# Recognition of PaaI by a helical minibinder

A histidine flanked by leucines sits on a β-strand of PaaI, a bacterial aromatic compound degradation protein. Its imidazole ring can serve both as a flat packing surface and as a hydrogen-bond partner. This study followed successive edits to a 75-residue minibinder modelled against that site. All structures and binding effects were computed, and none was measured.

Target sequence: MAVRNAPQVRERIIHWDDPQQLANAGHATSGRAFLDAILAGDIPHPPICELIGFAFEEIDDGRVVMTFNPHESQYNPIGMVHGGAISTVLDSVMGCAVHSMLPRGRGYTTLELKVNMLRAVRTQTGQLHATGKVLHLGRQTAMAEASLIDKAGKVYARATTTCLVVDTQSIEVRYG

Starting binder: GDDDDDVDGGDMDRDEFNFVVQRMIQVARRMAGINLDLAINMVREALELADSYKGDTAPVKAQLEQLLEALLARR

The predicted pose of the binder on its target:
Amino acid sequence: MAVRNAPQVRERIIHWDDPQQLANAGHATSGRAFLDAILAGDIPHPPICELIGFAFEEIDDGRVVMTFNPHESQYNPIGMVHGGAISTVLDSVMGCAVHSMLPRGRGYTTLELKVNMLRAVRTQTGQLHATGKVLHLGRQTAMAEASLIDKAGKVYARATTTCLVVDTQSIEVRYG
Amino acid sequence: GDDDDDVDGGDMDRDEFNFVVQRMIQVARRMAGINLDLAINMVREALELADSYKGDTAPVKAQLEQLLEALLARR
Repeated sequence: MAVRNAPQVRERIIHWDDPQQLANAGHATSGRAFLDAILAGDIPHPPICELIGFAFEEIDDGRVVMTFNPHESQYNPIGMVHGGAISTVLDSVMGCAVHSMLPRGRGYTTLELKVNMLRAVRTQTGQLHATGKVLHLGRQTAMAEASLIDKAGKVYARATTTCLVVDTQSIEVRYG
Repeated sequence: GDDDDDVDGGDMDRDEFNFVVQRMIQVARRMAGINLDLAINMVREALELADSYKGDTAPVKAQLEQLLEALLARR
């Protein structure tokens, strides 16, 4: 018996490690050392990297570059990469740029994210690069910007963020 | 003229400074009803940034000082 009209299902398989490993490693080191360890393969990438399809490429103090690989699993109902997927990549690269400048015991959380979508992204677009760069780092606030660009220098999106900088110990509440 | 003093590791330029400070003001105003201490601290950071900036900051410092006074009165 032949299955002549079985729907051609698209499939994408992702793997990730226990996210607590990453959280523990982040608390134990400076932000730069943490990110360097990810890039070196000493600790796993955050699961969101696998889910969306982006990866670390370069890490400098206050500047991070990630690759982004357009894939049909990221598509919106109109047939292009979802603005949310693009926003996730830009948020990640800006947050990591901020994190790269934080000493051990300091973390960050996003207060706001603004993304301007400038050009449609499809699988035919090919690999893009997201570059995040710190604009300001203070005691309790940080700001960063990012752009999503192809090899020819064409800009697909731009973003800015404001982050709160916190003591990581103040996030843990102890009782007793 | 022939300005080759574009120092990448140097001070903020005017456009970047204006953007950062105005965004800090916007965020502080939104945070004031949610976390007043954070809003106060953000304005204090903006004042410190303005103090370290080498360009004219008198109008923005006045704005920041007025905002700080208003926030402190709400504590």

Residues numbered above 100 belong to the target. The binder's first helix lay across Leu135, His136, Met143, Thr160 and Thr162 and formed salt bridges with Glu112. Its second helix met the loop from Gly138 to Gln140, along with Thr141 and Leu164.

## V7T/E16R/L49V

With V7T/E16R/L49V, the predicted association seemed to improve. Position 7, in the N-terminal loop, made no lasting contact before or after, and position 49 in the second helix still only grazed His136. In the first helix, Arg16 rested against Leu135 as glutamate had, while bringing a like charge near Lys133. These contacts did not explain the gain. All three edits entered the working design.

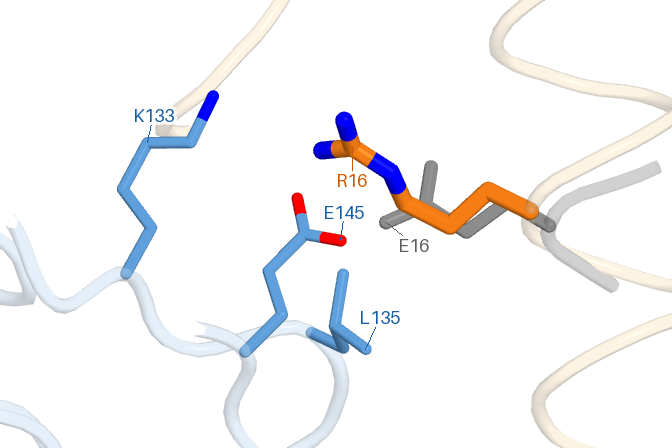
E16R beside target Lys133, Leu135 and Glu145, with the old side chain gray, the new one orange and target residues blue. Dashes in these pictures mark polar contacts in a single prediction; the text counts only contacts that most of the models share.

## R23F/E45D

The computed effect of R23F/E45D was strongly unfavorable, and no reliable pose emerged. Arg23, in the first helix, had paired with Glu112, touched Met143 and hydrogen-bonded to Thr160. Glu45, in the second, had bonded to His136, Thr141 and the backbone from Arg139 to Thr141. Phenylalanine lacks polar groups and aspartate has a shorter reach, so either could have been responsible. Both were discarded.

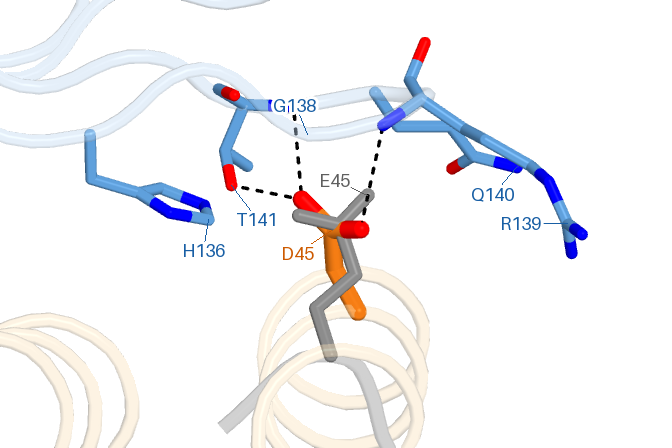
E45D with target His136 and the stretch from Gly138 to Thr141.

## F19K

F19K probably made a worse binder, according to the prediction. Phe19, in the first helix, had covered Leu135 and Thr160, whereas lysine formed a salt bridge with Glu145. The ion pair apparently did not repay the lost nonpolar packing, and phenylalanine stayed.

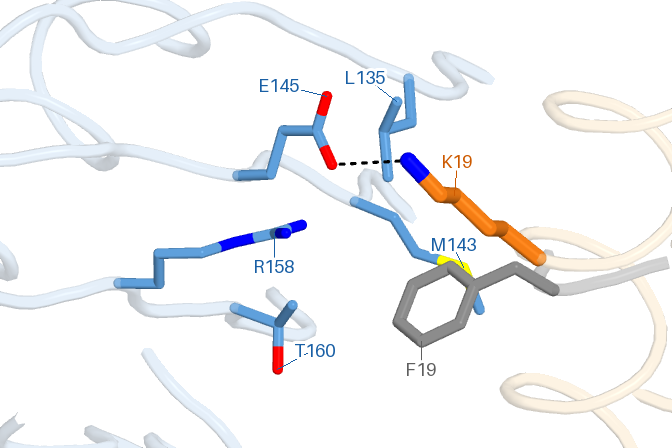
F19K among target Leu135, Met143, Glu145, Arg158 and Thr160.

## D6E

Set against the working design, D6E was predicted to bind about equally well. Asp6, in the N-terminal loop, had formed a salt bridge with Lys133, while the longer glutamate found no regular partner. That bridge evidently mattered little, and the edit was not kept.

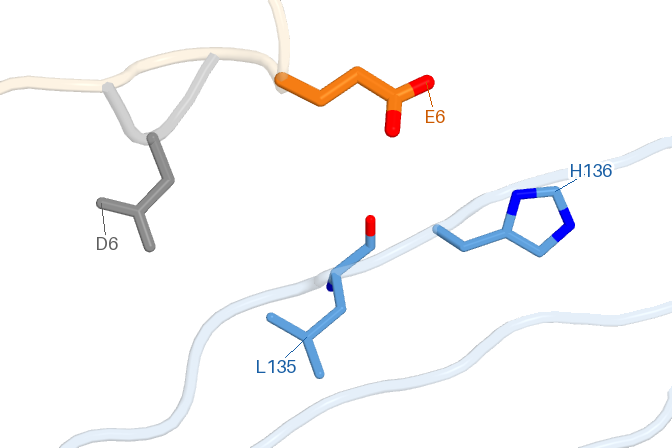
D6E near target Leu135 and His136, with the old binder laid onto the new pose.

## V20N/V49N

For V20N/V49N, the computed verdict was severe impairment, without a dependable pose. Val20, in the first helix, had nestled against Leu135, His136 and Met143, while Val49 lay at the fringe of His136. Burying a polar amide at position 20 was a plausible cause, although the edits were not separated. Both valines remained.

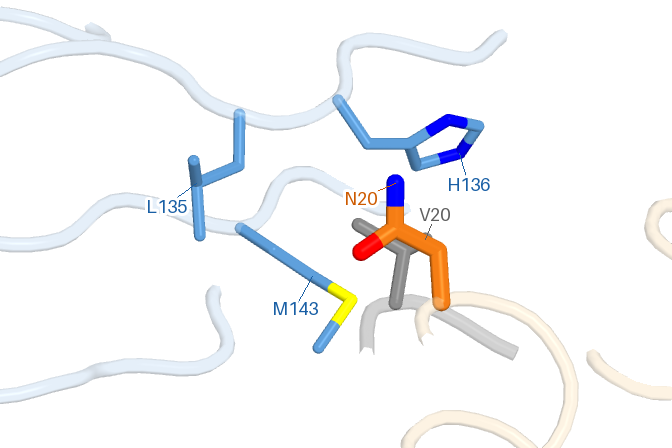
V20N against target Leu135, His136 and Met143.

## M24Y

The model suggested that M24Y raised affinity. Methionine at this first-helix position had touched His136 and Met143. Tyrosine kept those contacts, reached Thr141 and hydrogen-bonded to His136. Nearby, Glu45 traded packing with Gly138 for Arg139, and the binder's Val20 and Asn41 lost packing with Leu135 and Gln140, respectively. A broad ring bearing a hydroxyl appeared to suit this partly polar surface, and Tyr24 joined the working design.

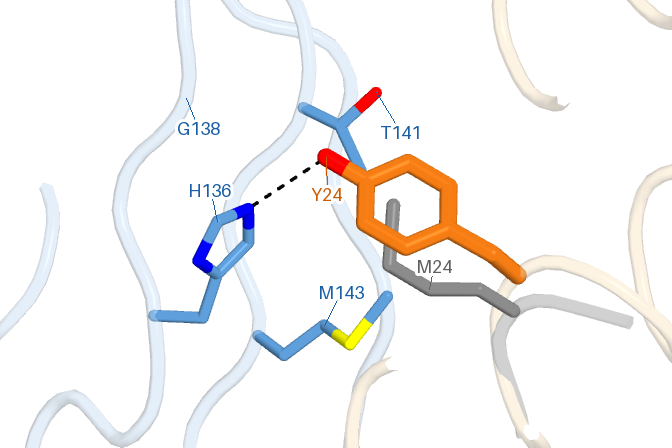
M24Y with target His136, Gly138, Thr141 and Met143.

## R23N/R44E

With R23N/R44E, the modelled association seemed to strengthen. Asn23 gave up arginine's bonds to Glu112 and Thr160, stayed against Met143 and hydrogen-bonded to Thr162. Position 44, in the second helix, had no persistent contact with either charge. The gain could not be assigned to one edit, but the salt bridge at position 23 was dispensable here. Both were carried forward.

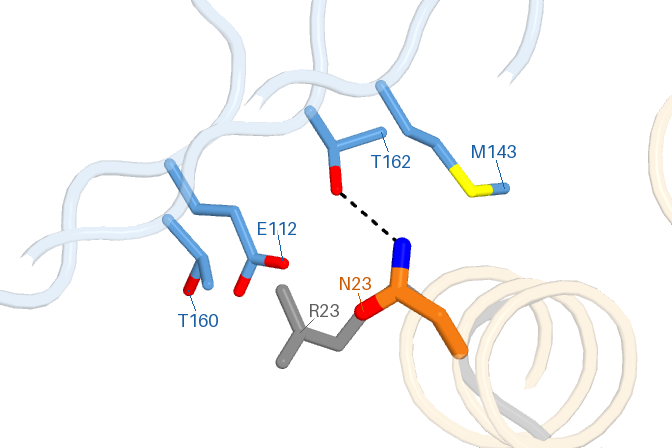
R23N among target Glu112, Met143, Thr160 and Thr162.

## D6L/Q26R

The predicted effect of D6L/Q26R was roughly neutral. Neither aspartate nor leucine at position 6 engaged the target consistently. In the first helix, Arg26 formed a salt bridge with Glu112 where glutamine had lacked a partner. The cost of stripping water from the charges may have offset their attraction. Neither edit was retained.

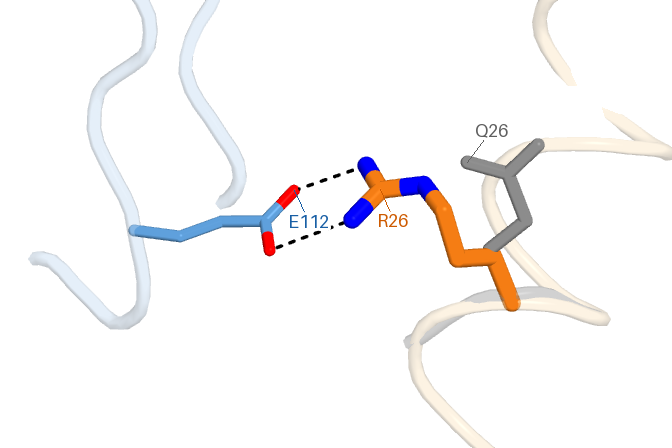
Q26R beside target Glu112.

## M42I/V49Q

M42I/V49Q probably gave a much poorer binder, by the model's account. Met42, in the second helix, had brushed Leu111, Thr141 and Leu164, but isoleucine skimmed only Thr141. Gln49 pressed more closely on His136, and Glu45 gained contacts with Gly138 and the Arg139 backbone. However, the binder's Phe19 left Thr160, and Asn41 lost its hydrogen bond to Gln140. Either edit might have disturbed the seating of the helices, and both were dropped.

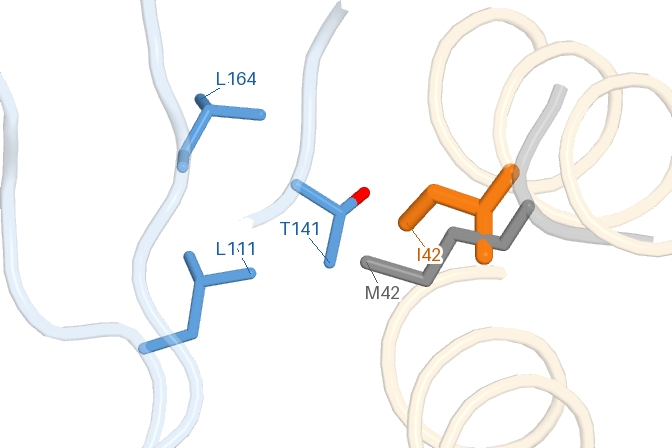
M42I near target Leu111, Thr141 and Leu164.

## E45W/E48W

Compared with the working design, E45W/E48W was predicted to bind far more weakly, and the model found no convincing pose. Glu45 had hydrogen-bonded to Thr141 and the Gln140 backbone, and Glu48, a turn further along, had paired with Arg139. Bulky indoles cannot accept hydrogen bonds as carboxylates do and may have crowded the loop. The glutamates stayed.

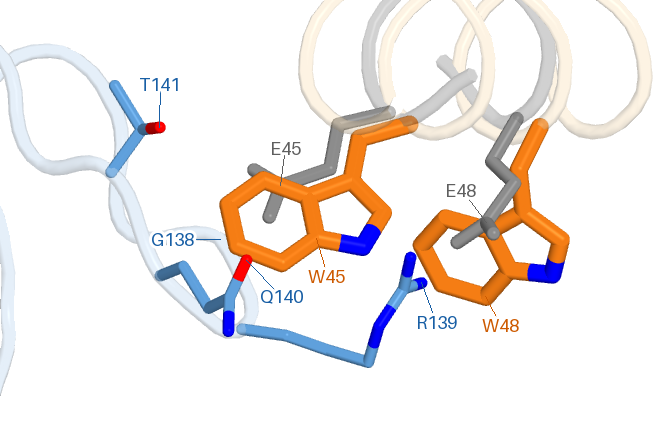
E45W/E48W beside target Gly138 to Thr141, with the variant laid onto the earlier design's pose.

## Y24L/E48D

The modelled verdict on Y24L/E48D was a large impairment. Leu24 still touched His136 but lost the hydrogen bond and the packing with Thr141 and Met143. The shorter Asp48 scarcely reached Arg139, forfeiting the salt bridge. Small packing gains by the binder's Phe19, Val20 and Asn41 apparently did not compensate, and Val27 left Thr162. Either shortened side chain could have contributed, and neither was adopted.

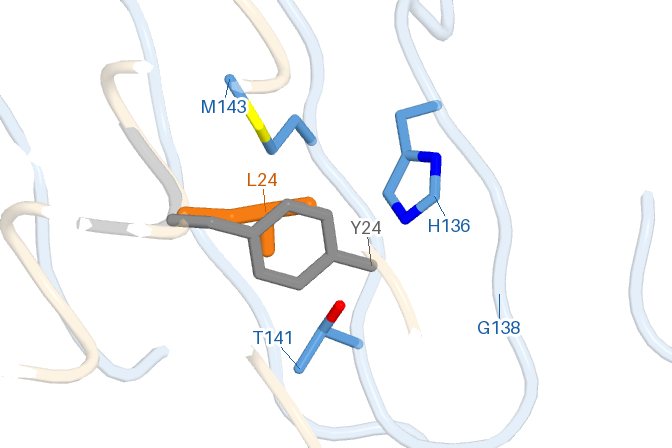
Y24L with target His136, Gly138, Thr141 and Met143.

## D6L

The model suggested that D6L alone left affinity about where it was. Leucine glanced off Val134 and Leu135, where aspartate had had no settled contact. So light a touch presumably buried little surface, and the working design was unchanged.

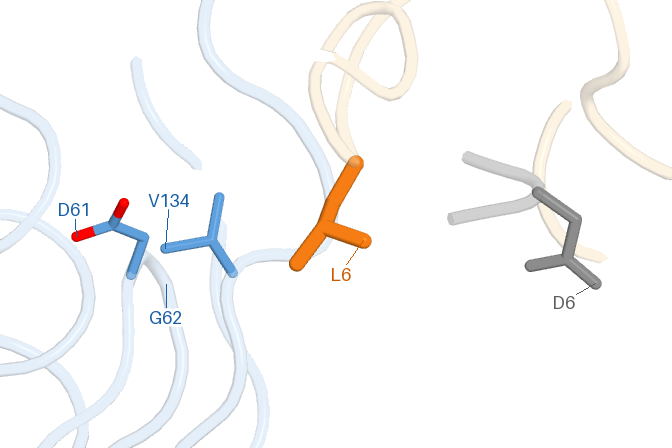
D6L near target Asp61, Gly62 and Val134, with the old binder laid onto the new pose.

## D13T

With D13T, the predicted association seemed to hold. Neither side chain at this loop position made lasting contact with the target, which probably explained the indifference. Asp13 remained.

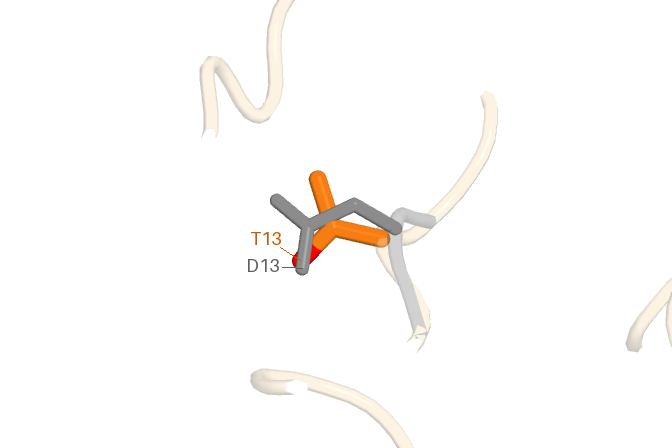
D13T, with no target residue close enough to be drawn.

## M42H

The computed effect of M42H was sharply unfavorable. Histidine retained faint contacts with Leu111 and Thr141 and exchanged Leu164 for Thr162. Such small shifts hardly explained the loss. Flexible, nonpolar methionine may have fitted a space that a rigid polar ring, and perhaps branched isoleucine, could not. Met42 was kept.

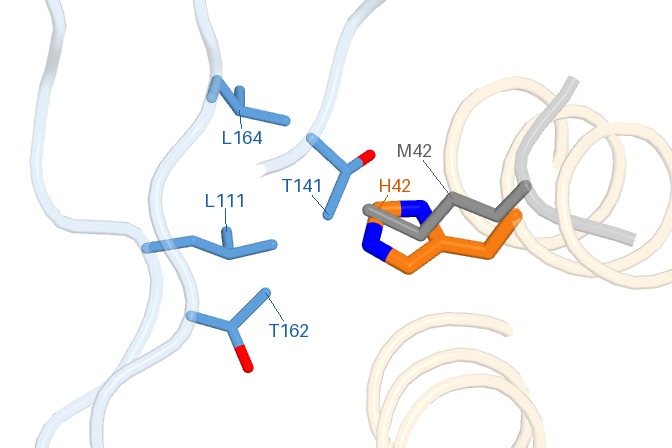
M42H among target Leu111, Thr141, Thr162 and Leu164.

## D5W/D6L

D5W/D6L probably produced a better binder, the prediction indicated. Neither aspartate had held the target, but Trp5 settled against Leu102, Pro103, Arg106, Leu137 and Val165, and Leu6 lay along Gly138 and Arg139. The binder's Thr7 now hydrogen-bonded to His136 and paired its backbone with that of Leu137. Elsewhere, Val27 left Thr162, Glu45 left Arg139, and Asn41 lost its bond to Gln140.

Since D6L alone had been neutral, tryptophan probably anchored the loop on this largely nonpolar patch, although it may have needed leucine's help. Both edits were kept.

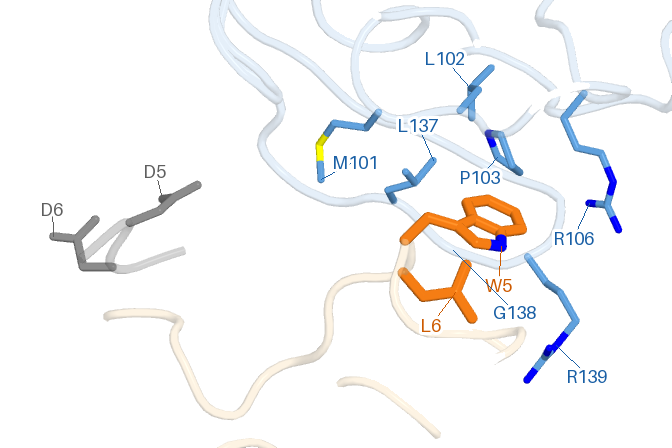
D5W/D6L with target Leu102, Pro103, Arg106 and Leu137 to Arg139, with the old binder laid onto the new pose.

## The resulting complex

The best design carried D5W/D6L/V7T/E16R/R23N/M24Y/R44E/L49V. It was predicted to bind far better than the starting binder, with a confidently modelled interface.

Final binder: GDDDWLTDGGDMDRDRFNFVVQNYIQVARRMAGINLDLAINMVEEALEVADSYKGDTAPVKAQLEQLLEALLARR

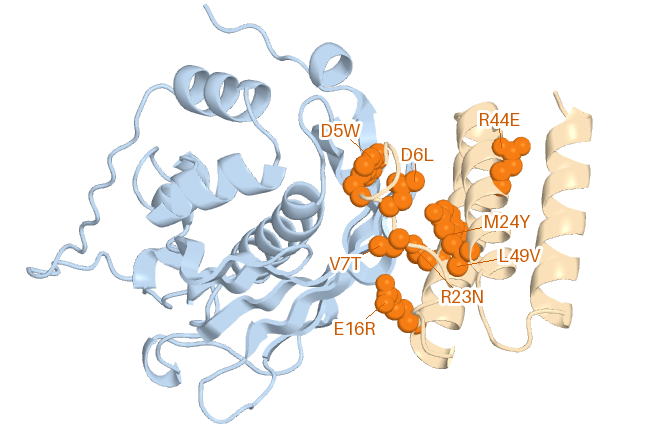
The final complex, with the target pale blue, the binder pale orange and side chains that differ from the start as orange spheres.

## What the predictions favored

The predictions favored nonpolar binder side chains at positions 19 and 20 over Leu135, and a hydrogen-bonding aromatic at 24 against His136. Position 42 preferred methionine despite its light contacts. Tryptophan at 5, accompanied by Leu6, extended the interface toward Leu102 and Val165.

On the polar side, the favored designs had a small amide at 23 near Thr162 and full-length glutamates at 45 and 48 by the Arg139 loop, although these preferences rested on paired edits. Changes to avoid included lysine at 19, histidine at 42 and, less certainly, a polar residue at 20 or shorter or bulkier replacements for those glutamates. New salt bridges from positions 19 and 26 brought no predicted gain.